# Reading a nanobody interface on toxin Y4kP

The surface this nanobody covers on the bacterial toxin Y4kP consists of an N-terminal strand and the faces of two helical stretches. It mixes hydrophobic side chains with charged and polar ones.

Target sequence: MQVKWTAKAVADLQAIRRHIEQDKALAARKLVLRIIRLIEEDLTHQPGMGRPGRKQGTRELVISGTPYFVPYLVRGSQLVIIRVLHGAMQWPAEPGNVEG

Starting nanobody: QVKLEESGGGLVQAGRSLRLSCAASEHISSLFRMGWFRQAPGKERESVAVIIIFLDIPSYADSVKGRFTISRDNAKKTLYLQMNSLKPEDTAVYYCAAIDPDNSTAWSWGQGTQVTVSS

Predicted starting complex, target first:
Amino acid sequence: MQVKWTAKAVADLQAIRRHIEQDKALAARKLVLRIIRLIEEDLTHQPGMGRPGRKQGTRELVISGTPYFVPYLVRGSQLVIIRVLHGAMQWPAEPGNVEG
Amino acid sequence: QVKLEESGGGLVQAGRSLRLSCAASEHISSLFRMGWFRQAPGKERESVAVIIIFLDIPSYADSVKGRFTISRDNAKKTLYLQMNSLKPEDTAVYYCAAIDPDNSTAWSWGQGTQVTVSS
Repeated sequence: MQVKWTAKAVADLQAIRRHIEQDKALAARKLVLRIIRLIEEDLTHQPGMGRPGRKQGTRELVISGTPYFVPYLVRGSQLVIIRVLHGAMQWPAEPGNVEG
Repeated sequence: QVKLEESGGGLVQAGRSLRLSCAASEHISSLFRMGWFRQAPGKERESVAVIIIFLDIPSYADSVKGRFTISRDNAKKTLYLQMNSLKPEDTAVYYCAAIDPDNSTAWSWGQGTQVTVSS
């Protein structure tokens, strides 16, 4: 499957990298790389491995051992990565604002 | 749409080195990924070296690991490929490519530069 990262999902990855203090920069880098690899190497081969998502037609991949989860959808041969969110964040954000 | 222009290709003897350059029309720091691909006659285009920009993490094809190094100069908006210990099987057209965050499935491509490695 071809992976499509939305601009917001890329921004979320960048924010995770920046959020962690300087003395933990290696751990932040490893976490972001692990998320990317899990999606691009594992989820692409098993697109159903996530749980049913809150928004109809989406699924959510939980990143084990972290508070992060990844809303995604399958559109034909594309695996669309919508966001990379901390579990405390609201998702979907508001009625009518959720993008497919 | 980022525009990419490769340079530095040519004819080189096996065992020698060559450095490719790719000038970008935008700041490299604004991109998601950049990389080098190559296409030999009669073969499909293949990834050689790709970097996730904001992580500064390169990845390499197995056939070039230890011989090729991807790098960049953000001030010059330039991506490089240092190719050492060149082999005849490295002969190909080499393409610079980039993905911006707004379209992560579509590589933007340069025109390509020919690298020919003679025995």

Every structure and outcome here is computed rather than measured, with each predicted complex judged at its interface. Numbering runs sequentially along each chain and follows no antibody scheme.

At the start, the binder's CDR1 sets F32 against target W5 and V10, while its R33 forms a salt bridge with target E40. CDR2 meets the helices through F54, L55 and I57, and CDR3 reaches the strand through S104 and T105. Each mutant is built on and compared with the reference, meaning the best design so far.

## 1. P to W at position 101, T to H at position 105

In CDR3, P101 rests on target V10, and T105 on target Q2 and K4. The pair is predicted to be tolerated, with no real gain, so the reference stays.

W101 contacts target W5, V10 and L13 and forms a backbone hydrogen bond with W5, while H105 bonds to the backbone of target M1, Q2 and V3. However, binder S104 loses its bond to target W5, and binder F32 trades target W5 and V10 for I36. The gains and losses probably cancel.

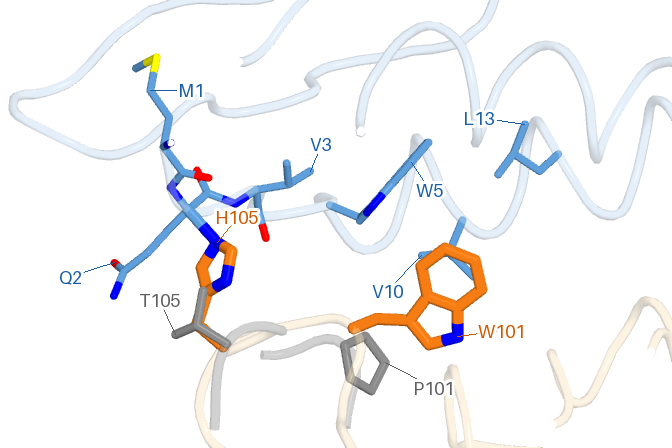
P to W at 101 and T to H at 105 near target M1, Q2, V3, W5, V10 and L13, with the old binder laid onto the new pose (old side chains gray, new ones orange, target blue). Dashes in these pictures mark polar contacts in a single prediction; a bond that most other predictions lack is treated as absent in the text.

## 2. L to E at position 55, D to E at position 56

In CDR2, L55 lies against target V32 and has a backbone hydrogen bond to target R29, which binder D56 only grazes. This mutant is inferior by the score and is dropped.

Its pose is too uncertain to read. A plausible cause is that glutamate brings a charge to a spot that suits a hydrophobic side chain, though either substitution could contribute.

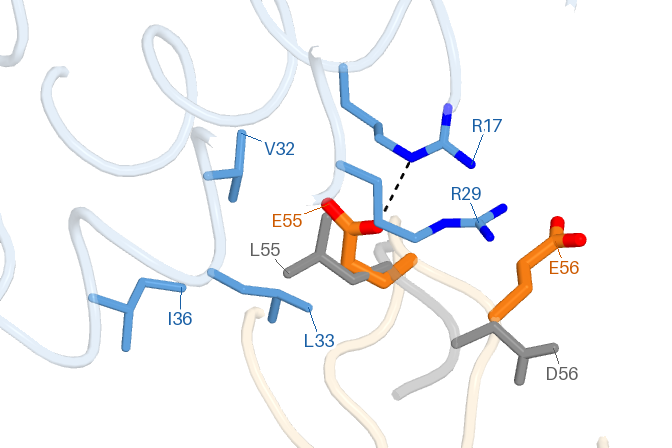
L to E at 55 and D to E at 56, with target R17, R29, V32, L33 and I36.

## 3. L to E at position 55

Here only L55, the neighbor of target V32 and R29, changes. The substitution is predicted to be damaging, and the reference holds.

Again the binder cannot be placed reliably. This change is therefore harmful without any help from position 56, probably because burying a carboxylate beside a valine costs more than nearby target arginines can repay.

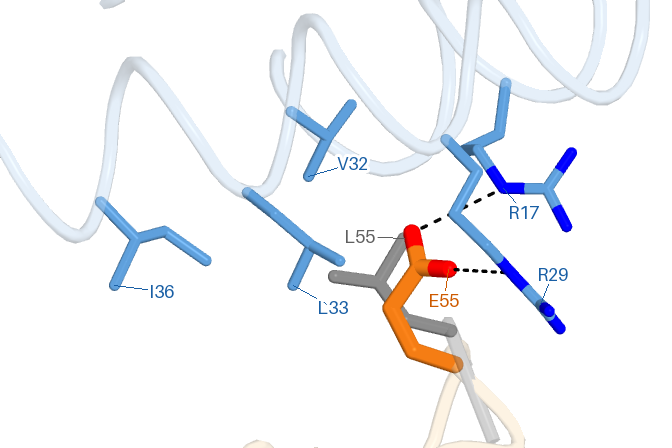
L to E at 55, with target R17, R29, V32, L33 and I36.

## 4. F to W at position 32, R to G at 33, L to I at 55, T to S at 105

Binder F32 touches target W5 and V10, R33 pairs with target E40, L55 meets target V32 and R29, and T105 lies along target Q2 and K4. By the score, the combination is inferior, and it is not kept.

No dependable pose emerges. Glycine cannot make the salt bridge, which makes it a suspect, but the four effects cannot be separated.

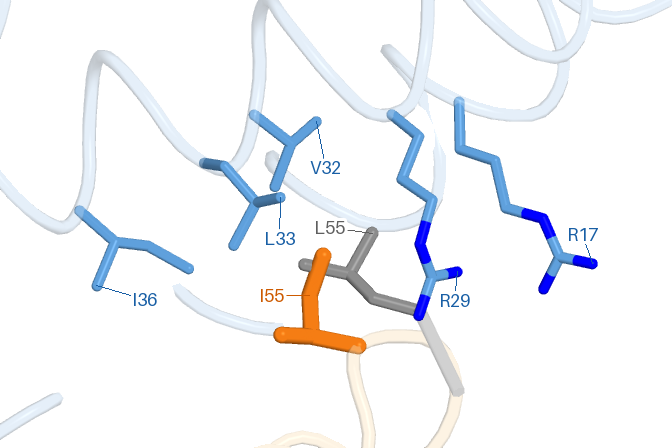
L to I at 55, with target R17, R29, V32, L33 and I36.

## 5. F to L at position 32, F to R at 54, L to V at 55, S to N at 104

Binder F54 sits among target L13, Q14, R17 and V32, with L55 alongside. Binder F32 and S104 both touch target W5, and S104 also bonds to its backbone. This set is predicted to be severely damaging and is discarded.

The new contacts cannot be trusted. Shrinking two hydrophobic residues and giving a third a charge near target R17 may undermine much of the nonpolar interface.

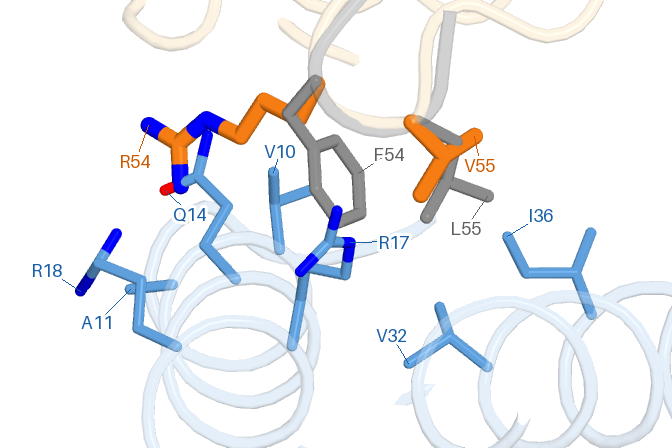
L to V at 55 and F to R at 54, laid onto the reference pose near target V10, Q14, R17, R18 and V32.

## 6. D to N at position 102

D102 in CDR3 makes only glancing contact with target A7. The substitution is predicted to be neutral, leaving the reference in place.

N102 is just as peripheral, and binder T105 loses its contact with target Q2. The charge at 102 seems to matter little.

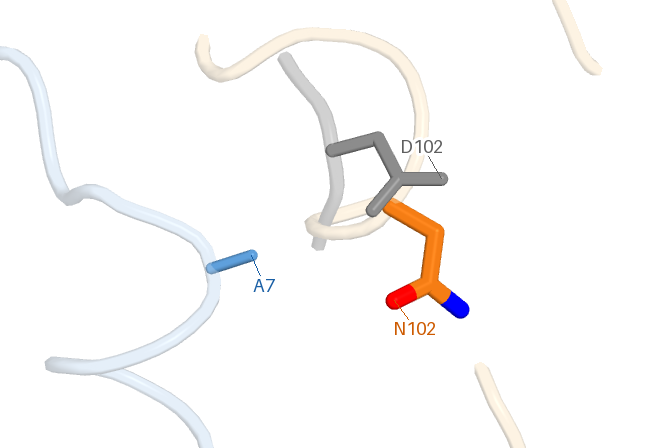
D to N at 102, beside target A7.

## 7. F to D at position 32, F to L at position 54

Binder F32 covers target W5 and V10, and F54 covers target L13, Q14, R17 and V32. Replacing both rings gives a mutant that is inferior by the score, so neither change is kept.

The placement is uncertain. Aspartate is a poor chemical match for tryptophan and valine, although the smaller residue at 54 may share the blame.

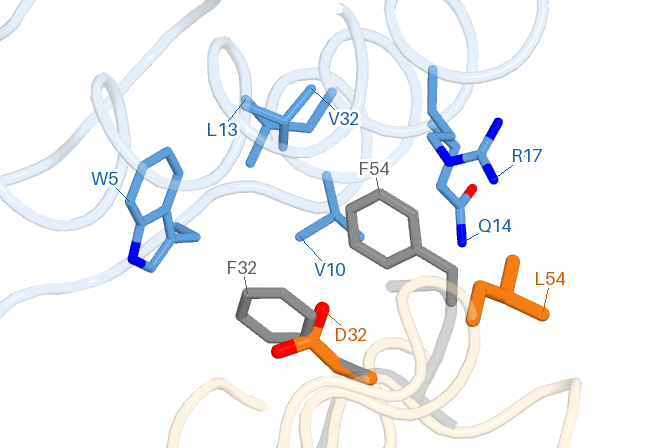
F to L at 54 and F to D at 32, laid onto the reference pose with target W5, V10, L13, Q14, R17 and V32.

## 8. P to K at position 101, D to S at position 102

Binder P101 contacts target V10, while D102 skims target A7. Both changes together are predicted to be tolerated, and the reference is unchanged.

K101 keeps the V10 contact and, having the backbone NH that proline lacks, bonds to the backbone of target W5. S102 brushes target K4 and W5, and binder T105 gains target V3, but S104 loses its hold on W5. As in mutant 1, the loop appears to exchange one attachment for another.

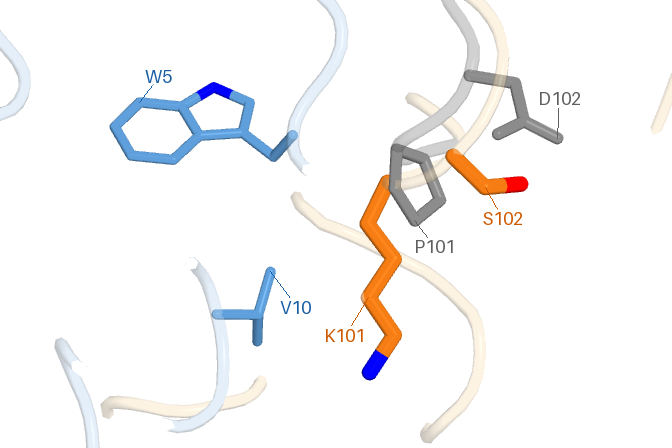
P to K at 101 and D to S at 102 near target W5 and V10, with the old binder laid onto the new pose.

## 9. I to Y at position 52, P to T at position 58

In CDR2, I52 hardly reaches target I36, and P58 has no consistent target contact. This pair is predicted to be advantageous and becomes the reference.

Y52 lies against target L33 and I36, and T58 makes a backbone hydrogen bond to target R29. The pose shifts: binder F54 leaves target R17 and V32, gaining V10 and a backbone bond to Q14, while binder L55 gains target L13 and loses its bond to R29. The larger ring probably reaches nonpolar surface that isoleucine misses, and removing proline may free the backbone to bond, but neither effect is isolated.

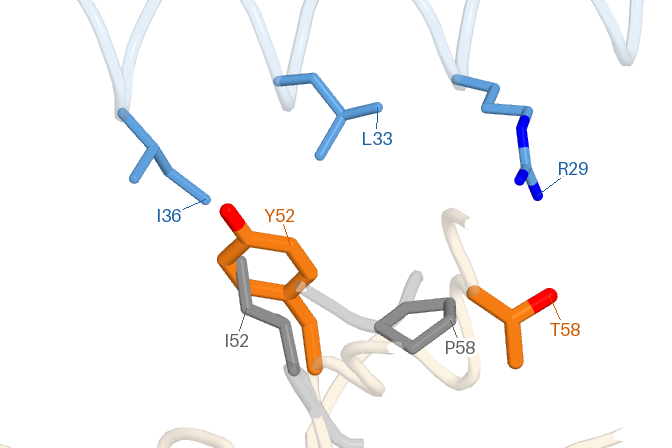
I to Y at 52 and P to T at 58, with target R29, L33 and I36.

## 10. F to P at position 54, L to W at 55, S to T at 104, T to S at 105

In the shifted pose, F54 meets target V10 and Q14, and L55 meets target L13, Q14, R17 and V32. S104 bonds to target V3, W5 and E40, and T105 contacts target M1, V3 and E40. The mutant is superior by the score, and all four substitutions carry forward.

W55 keeps leucine's contacts, extends to target W5, V10 and I36, and hydrogen-bonds to the V10 backbone. P54 retains target V10 and the backbone bond to Q14. T104 bonds to the backbone of target V3, and S105 touches target Q2 and V3.

Elsewhere, binder D56 and S59 gain bonds to target R17 and R37 respectively, while P101 loses a backbone bond with target W5 and N103 leaves target Q2. The indole filling the space between the helices is an attractive explanation, though this mutant alone cannot establish it.

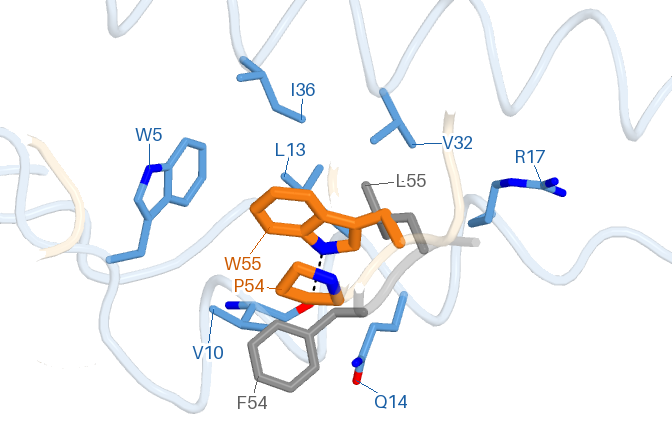
L to W at 55 and F to P at 54, with target W5, V10, L13, Q14, R17, V32 and I36.

## 11. Y to M at position 52, S to G at position 105

Binder Y52 covers target L33 and I36, and S105 touches target Q2 and V3. The prediction is that this pair is highly damaging, so the reference stands.

There is no reliable pose to inspect. Flexible methionine may be a poor replacement for a flat ring, and glycine may loosen CDR3.

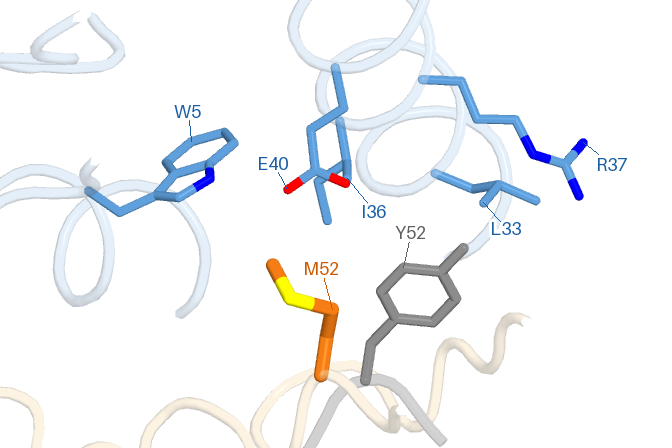
Y to M at 52, with target W5, L33, I36, R37 and E40.

## 12. S to L at position 29, W to V at 55, A to K at 106, W to Y at 107

Binder W55 spans both target helices and reaches target W5, whereas binder S29, A106 and W107 make no lasting target contact. The result is inferior by the score and is set aside.

V55 still touches target L13, Q14, R17 and V32 but misses W5, V10 and I36. The other new residues stay off the interface. Binder D56 and T104 lose hydrogen bonds, although P101 regains one. Lost bulk at 55 is the likeliest cause.

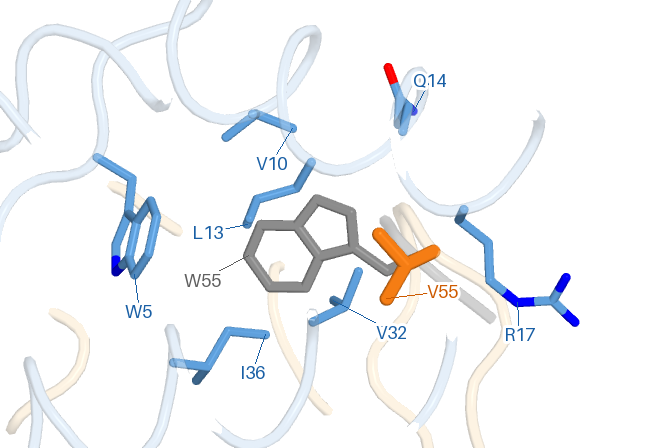
W to V at 55, with target W5, V10, L13, Q14, R17, V32 and I36.

## 13. R to L at position 33, P to V at 54, N to D at 103, T to Q at 104

Binder R33 pairs with target E40, P54 meets target V10 and Q14, N103 grazes target Q2, and T104 bonds to the backbone of target V3. By the score this mutant is far inferior, and it goes no further.

Its pose is unresolved. As in mutant 4, a setback accompanies the removal of R33, which suggests that the salt bridge matters, but both cases include other changes.

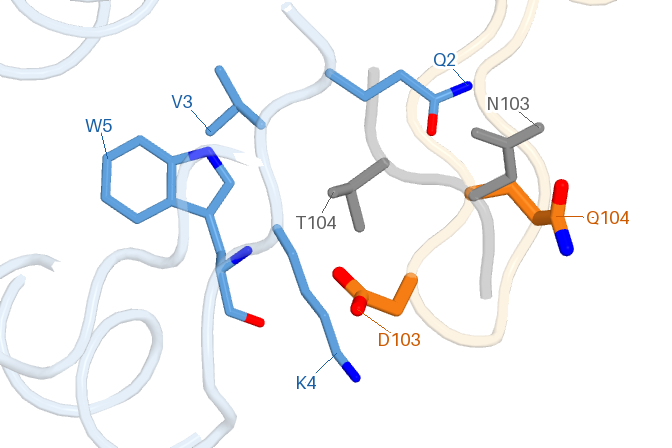
T to Q at 104 and N to D at 103, laid onto the reference pose beside target Q2, V3, K4 and W5.

## 14. Y to F at position 52, S to R at 59, T to R at 104, S to R at 105

Binder Y52 rests on target L33 and I36, S59 bonds to target R37, and T104 and S105 line the target strand around V3. These changes are predicted to be strongly damaging, and none is kept.

Without a trustworthy pose, the reason is a guess. Long, positive side chains could crowd sites held by small ones and repel target R37 and K4. Losing the tyrosine hydroxyl may also count.

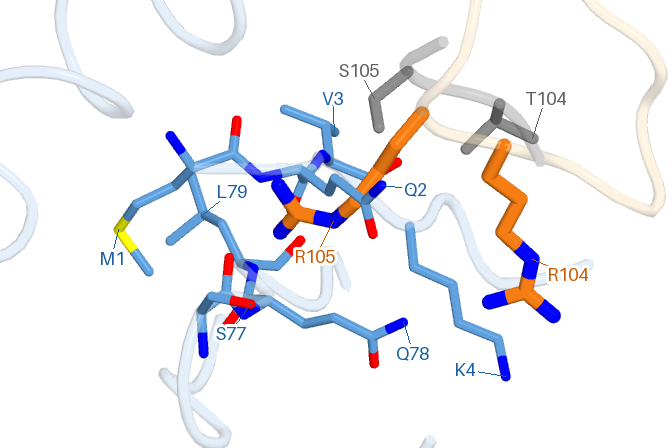
S to R at 105 and T to R at 104, laid onto the reference pose near target M1 to K4 and S77 to L79.

## 15. W to V at position 55

Only W55 changes, the binder residue that contacts target W5, V10, L13, Q14, R17, V32 and I36. The mutant is far inferior by the score, and tryptophan stays.

V55 retains just target L13, V32 and the backbone bond to R17. Binder S59 loses target R37 and S105 loses target V3, and gains at P54, P101 and N103 do not compensate. This isolates the importance of W55, probably as a space-filling anchor. The contacts do not clearly explain why mutant 12 suffers less from the same substitution.

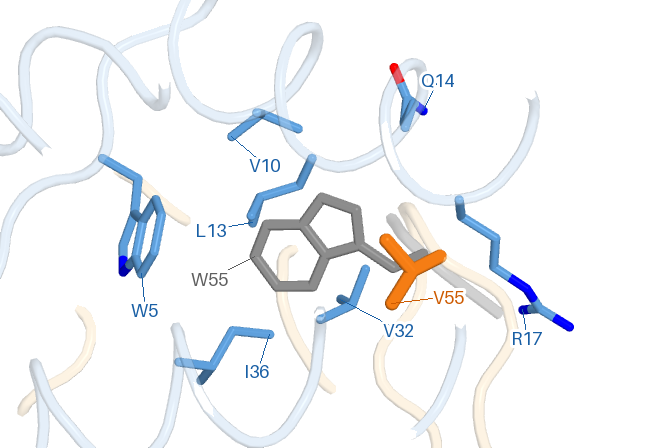
W to V at 55 alone, with target W5, V10, L13, Q14, R17, V32 and I36.

## 16. D to N at position 100

D100 in CDR3 has no persistent contact with the target. The substitution is predicted to be advantageous and gives a new reference.

N100 makes no persistent contact either, so the contacts do not explain the gain. An indirect effect of removing the charge, perhaps on loop shape, is possible.

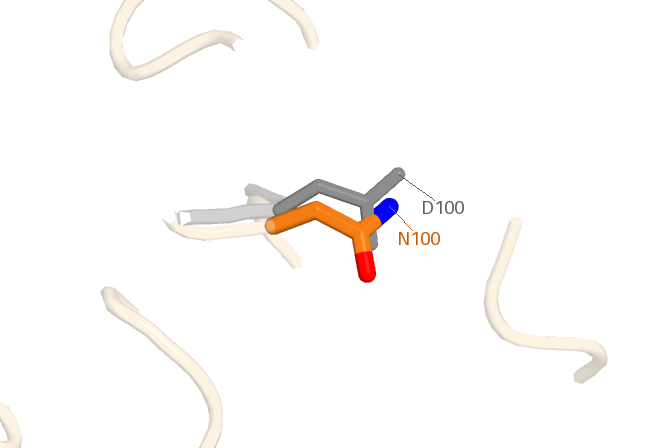
D to N at 100, with no target residue close enough to be drawn.

## What the predictions favor

The best design is mutant 16, which also carries the substitutions from mutants 9 and 10. It is far superior to the start by the score, and its interface is predicted with confidence.

Final nanobody: QVKLEESGGGLVQAGRSLRLSCAASEHISSLFRMGWFRQAPGKERESVAVIYIPWDITSYADSVKGRFTISRDNAKKTLYLQMNSLKPEDTAVYYCAAINPDNTSAWSWGQGTQVTVSS

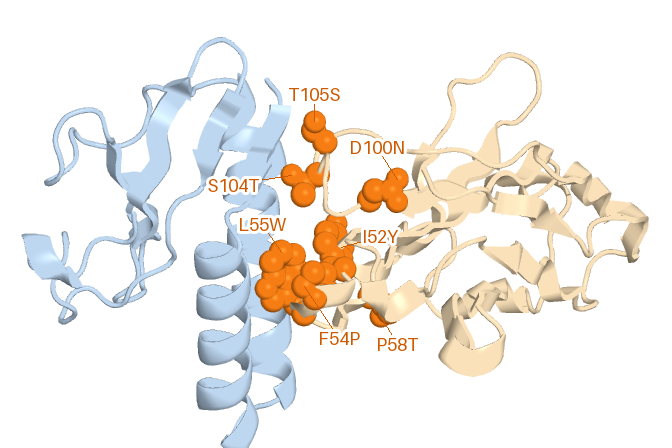
The whole final complex, with the target pale blue, the binder pale orange and the side chains that differ from the start as orange spheres.

The predictions favor an interface carried by CDR2. The best-supported feature is a large aromatic residue, tryptophan, at binder position 55, set among target W5, V10, L13, Q14, V32 and I36. Around it, tyrosine at 52 covers target L33 and I36, compact proline suffices at 54, and isoleucine at 57 meets target R29 and V32. Binder T58 supplies a backbone bond to target R29, and S59 a hydrogen bond to target R37.

Outside CDR2, the favored design keeps an aromatic residue at 32 against target W5, arginine at 33 opposite target E40, and small hydroxyl residues at 104 and 105 along the strand. These preferences, like those at 52, 54, 58 and 59, rest on combined substitutions. Asparagine is favored over aspartate at 100, while 101 and 102 tolerate the changes tried.

For predicted binding, avoid glutamate or a small side chain such as valine at 55. With less certainty, avoid putting charge at 32 or 54, removing the arginine at 33, or crowding 59, 104 and 105 with long, positive side chains.